The binder covered a patch of strands and loops on a peptidyl-prolyl cis-trans isomerase from Acetobacteraceae, a surface where methionine, proline and tyrosine side chains lay among polar groups and exposed backbone. Everything said here about structures and binding comes from computed predictions, and none of it was measured.

Target sequence: MTSRFKLTPYLLAAGMAVSLAACGSHKEAEPELTPAQQMDKLRSQPGVTVLKDGLAYKVLKSGPKDGEQPRPGDVMMLIYEGRLPDGSIFDSSEQHGDGAYMQMPLQGLVKGWMEALPMMHVGDTWMLYVPPELGYGHKAMGIIPADSPLIFRIQLLGVDHAH

Starting binder: SEEEKQKIIKELEEELEELEEELEEAFDELVNSDPDDLERRYKAYQKYVGLQNKIFKVIRRLRNL

Predicted starting complex, target first:
């Protein structure tokens, strides 16, 4: 059995409060905005930093200043939730298991994550606002419509450097 | 009975081992996928997270025995 998957105790973060009740803070009546207008609205929120390529984020909580940062090829331990602009959830660590966090390689993920995660430190919680070109682009993927901005809440719990 | 409990534990441990092998294969598929093949990456990602959830459930059952 590979050591990469001997992180079983980390997959059982029992006792994490299920935050599904917090999902009720989103508006269902989002008007008929274009994807570009939706991204502009997300980027203009207080505390949002906008990067050169249009990726945007807001730091909700900072971990220790000397906390580990993910590097390409690392496996990260994350709690995350992905939402569409209308507030609907398209993915979350909570949907995949009660109280679970995910072990996620920093490789093969959407471009917005590949850019943002190396900037985070363990202990950070960010909102990440991903324009479609850094997400899934012009194709629908499951319940994600074509040209969708993606909204992630990402809590970085740990990093395991590949050997 | 204790004998029945041990049989269930063995079956769950065998299932866990099979799922962990599948997870390693899914991990490799995800990390080796073409970055520009978004549909293949999405499918590989979905398989990978789905297997983690199955493993979580097996481990939770083992802890409850």

The binder was a 65-residue miniprotein with two helices. From the first helix, F27, L30 and V31 gathered around the target's P105. From the second, Y42 lay against the target's Y136 and M141, Y45 hydrogen-bonded to the target's Y80 and D91, and Y48 and Q52 bonded to the backbone of the target's Q103. Each step changed the binder and was compared with the working design, meaning the best one so far.

The first step, L38F, was predicted to bind worse. Near the start of the binder's second helix, the leucine had rested against the target's Y136. With phenylalanine, the complex could not be modelled reliably. Pairing two aromatic rings can be favorable, but this spot may have suited a smaller, more adaptable side chain.

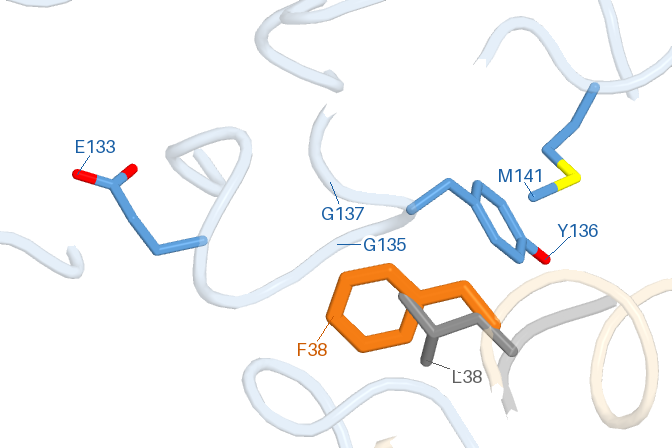
L38F near the target's G135, Y136 and M141, with the old side chain in gray, the new one in orange and target residues in blue. The close-ups each come from a single predicted structure, whose polar contacts are dashed; some don't hold up in repeat predictions, and the text doesn't count them.

With F27S, in the first helix, predicted binding became far worse. The phenylalanine had spanned the target's R4, V75 and P105, and the serine variant had no dependable placement. A small hydroxyl side chain probably left uncovered the nonpolar surface that the ring had buried.

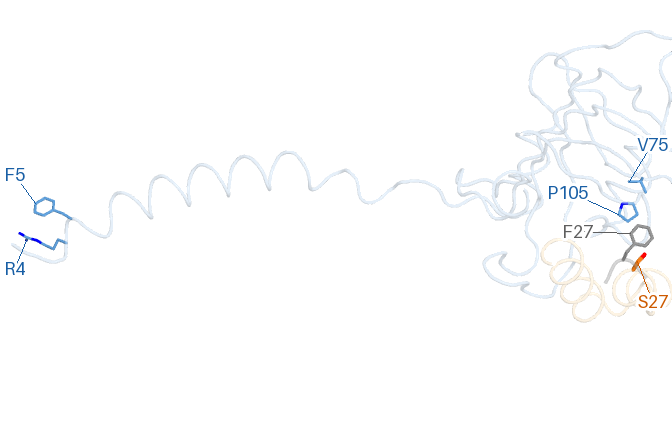
F27S beside the target's R4, V75 and P105.

Next door, D28N left predicted binding about the same. The aspartate had formed a salt bridge with the target's R4, whereas the neutral asparagine made no lasting contact. The bridge apparently contributed little, as is common for charge pairs exposed to water. The working design kept D28.

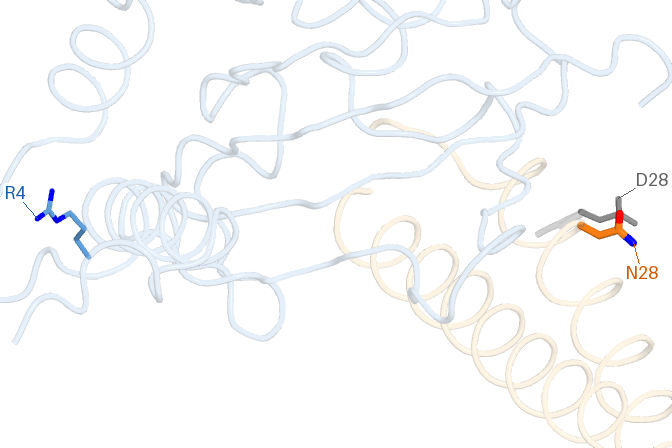
D28N and the target's R4.

E20L, earlier in the same helix, was predicted to bind far worse. The glutamate had only grazed the target's F5 and T8, yet with leucine the binder's position became uncertain. Such faint contacts did not explain so large an effect.

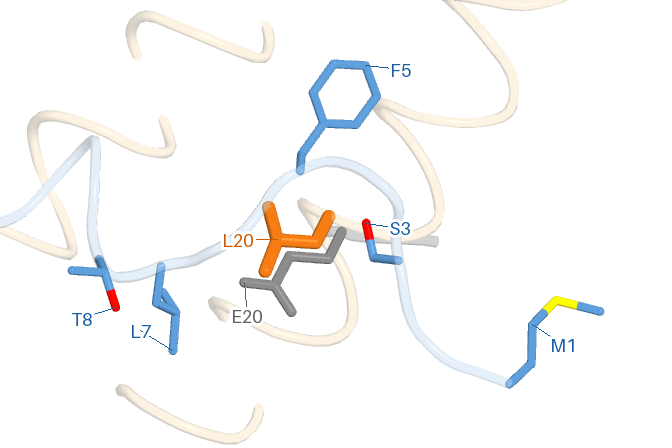
E20L near the target's F5, L7 and T8.

Toward the end of the second helix, I59L made no real difference to predicted binding. The isoleucine had touched the target's L12, and the leucine found no consistent partner, suggesting that this contact was dispensable. The starting sequence remained the working design.

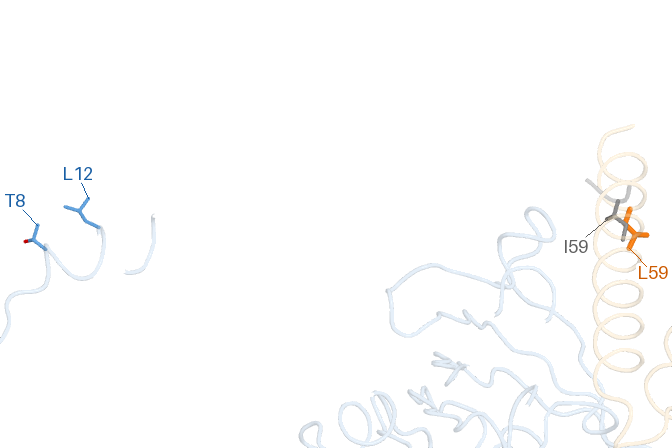
I59L near the target's T8 and L12.

The next step, N53H in the second helix, was predicted to bind better. The asparagine had leaned on the target's H96 and hydrogen-bonded to it and to the backbone of G97. Histidine gave up those bonds but lay against a broader stretch of the target, comprising S93, Q95, H96 and M102. Its compact, polar ring plausibly covered more surface while staying compatible with a polar loop. H53 entered the working design.

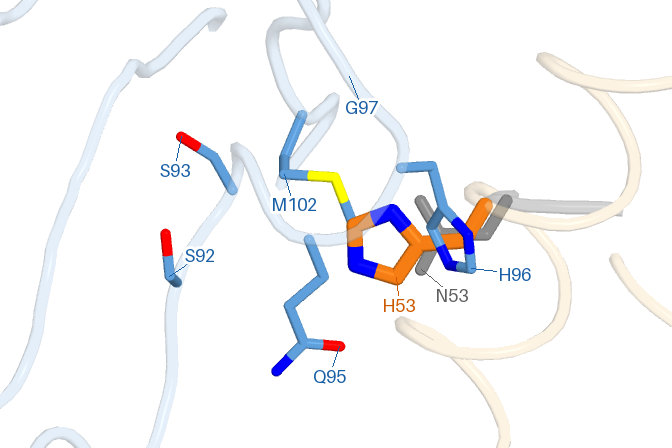
N53H among the target's S93, Q95, H96, G97 and M102.

Back in the first helix, L30Y gave a design predicted to bind far worse. The leucine had sat against the target's P105 and G108, and no trustworthy complex emerged with tyrosine. Glycine lets a partner come close to the backbone, so a long, rigid ring may have been hard to accommodate there.

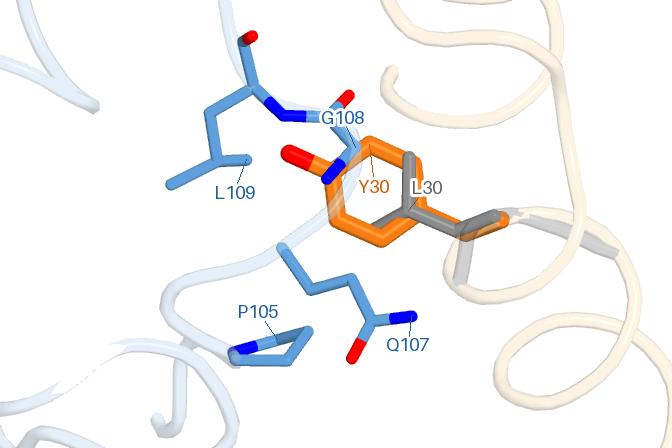
L30Y, with the variant laid onto the earlier design's pose, beside the target's P105, Q107, G108 and L109.

H53Y was also predicted to bind far worse. Where histidine had reached the target's S93, Q95, H96 and M102, tyrosine met only H96 and G97. Elsewhere, the binder's Y48 lost its packing against the target's Q103 and M104. The larger ring seemed to fit the loop poorly enough to disturb the neighboring interface, so H53 stayed.

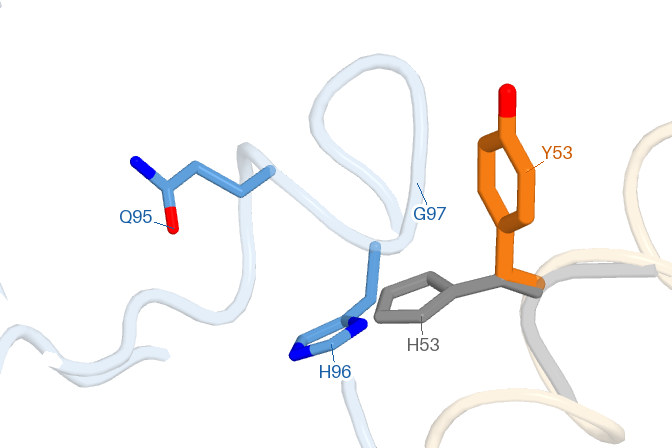
H53Y, with the old binder laid onto the new pose, next to the target's Q95, H96 and G97.

The combination L38W + F56Y + R60S, all in the second helix, was predicted to bind far worse. In the working design, L38 had touched the target's Y136, F56 had covered its A100 and Y101, and R60 had bonded to its backbone at H96. The variant could not be placed with confidence. Trouble from tryptophan would agree with the L38F result, but this step could not separate the three changes.

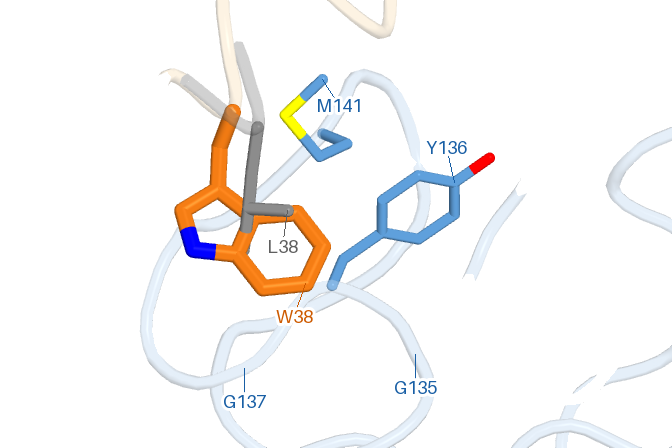
L38W near the target's G135, Y136 and M141.

Predicted binding was far worse with V31L, at the end of the first helix. Like valine, leucine touched the target's P105 and Q107, but the backbone hydrogen bond to Q107 disappeared, as did a contact between the binder's Y42 and the target's G142. Valine branches at its first side-chain carbon and leucine farther out, and that difference in shape may have shifted how the binder sat.

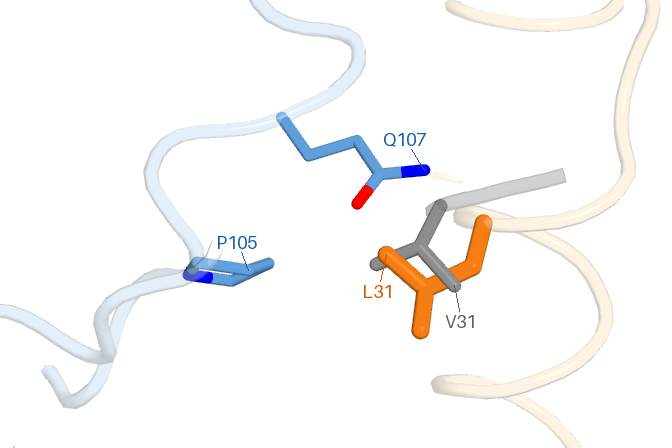
V31L against the target's P105 and Q107.

F27I, too, was predicted to bind far worse. The ring had been lying across the target's V75 and P105, and isoleucine yielded no reliable model of the complex. Taken with the serine result, this suggested that being hydrophobic was not enough, and that the site needed phenylalanine's reach or flat face.

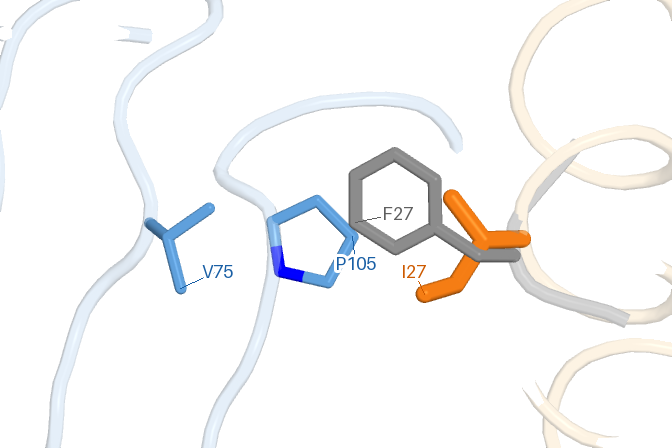
F27I, with the variant laid onto the earlier design's pose, beside the target's V75 and P105.

Y48M, midway along the second helix, produced a design predicted to bind better. The tyrosine had contacted the target's Q103, M104 and P105 and bonded to the Q103 backbone, while methionine touched only M104. The binder's F27 now reached the target's Q103, although H53 lost touch with the target's S93. A slim, flexible side chain may have let its neighbors settle more comfortably, outweighing the lost hydrogen bond. M48 joined H53 in the working design.

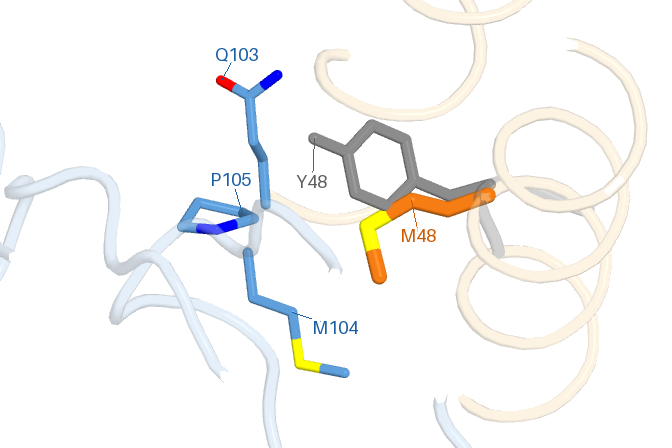
Y48M next to the target's Q103, M104 and P105.

The step V31I + S33T + R41L was predicted to bind better. Isoleucine kept valine's contact with the target's Q107 but lost both P105 and the backbone hydrogen bond, so the absence of that bond alone probably did not explain V31L. Position 33, in the binder's loop, had no steady partner before or after. In the second helix, L41 lay against the target's G108 as arginine had. The binder's H53 regained the target's S93, and L30 lost the target's G108.

Isoleucine preserves valine's branching, and leucine offers an uncharged surface to a glycine, but no single change could be credited. All three were carried forward.

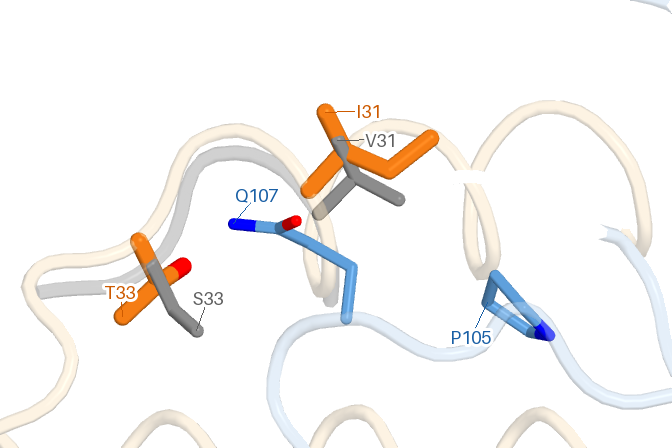
V31I and S33T near the target's P105 and Q107.

With L30F + I31V + F56L, the binder was predicted to bind worse. F30 extended the leucine's contact with the target's P105 to G108 and L109, V31 recovered P105 and the backbone bond to Q107, and L56 touched A100 as phenylalanine had. The binder's V49 also gained the target's M102. However, the binder's M48 moved from the target's M104 to P105, and Y42 lost a hydrogen bond to the backbone of the target's M141. The local gains may have come at the expense of the fit elsewhere, though the responsible change was unclear.

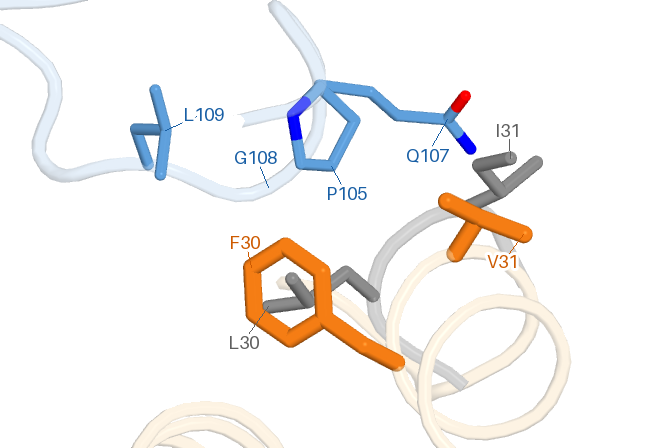
L30F and I31V beside the target's P105, Q107, G108 and L109.

F27Y + M48F + H53L was predicted to bind far worse. Y27 kept the target's P105 but traded V75 and Q103 for R4 and F5, while F48 left the target's M104 for F5 and P105. L53 touched the target's Q95 and H96, giving up S93, M102 and histidine's bond to the S92 backbone. The binder's E24 gained a salt bridge and a backbone bond with the target's R4, and I31 reached the target's P105, but Y42 again lost its bond to the target's M141. Together, the changes appeared to exchange useful contacts for less valuable ones near the target's N-terminus.

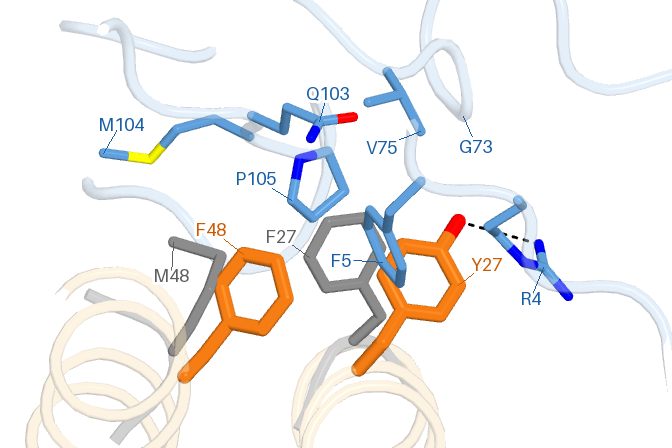
F27Y and M48F among the target's R4, F5, V75, Q103, M104 and P105.

V49K, in the second helix, was predicted to bind worse. Valine had only brushed the target's Y80, D91, S92 and M102. Lysine formed a salt bridge with D91 and lay against M102, and the binder's H53 and F56 picked up the target's H96. In exchange, H53 lost the target's S92 and S93, and Y42 lost its bond to the target's M141. The bridge probably did not repay that disturbance and the cost of partly burying a charge.

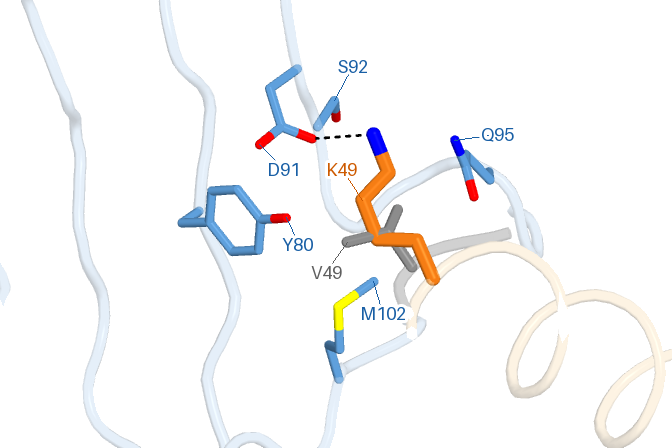
V49K among the target's Y80, D91, S92 and M102.

The best design overall carried V31I + S33T + R41L + Y48M + N53H. It was predicted to bind far better than the starting binder, with a confidently modelled interface.

Final binder: SEEEKQKIIKELEEELEELEEELEEAFDELINTDPDDLERLYKAYQKMVGLQHKIFKVIRRLRNL

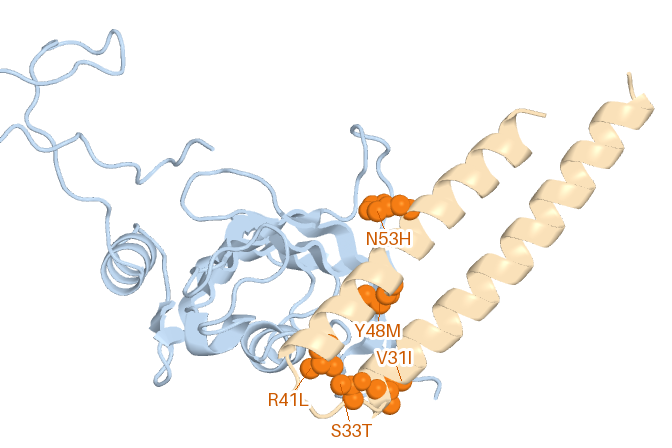
The whole final complex, with the target in pale blue, the binder in pale orange and the side chains that differ from the start as orange spheres.

Against this target, the predictions favored nonpolar side chains of particular shapes around its P105 and the adjoining loop: phenylalanine at binder position 27, leucine at 30 and valine or isoleucine at 31, with leucine at 41 supported only in combination. Along the second helix, they favored leucine at 38 against the target's Y136, flexible methionine at 48 against its M104, and compact, polar histidine at 53 against its S92 to Q95.

The binder's Y42, Y45 and Q52 supplied hydrogen bonds to the target's M141, its Y80 and D91, and its Q103, respectively, although none was varied. Salt bridges from the binder's D36, E39 and R60 to the target's K111, K139 and D98 completed the final model, and their individual worth was also unknown.

The predictions argued against aromatic rings at binder positions 30 and 38, tyrosine at 53, serine or isoleucine at 27, leucine at 20 or 31, and lysine at 49. Across the interface, they favored side chains that fitted together over those that merely added contacts.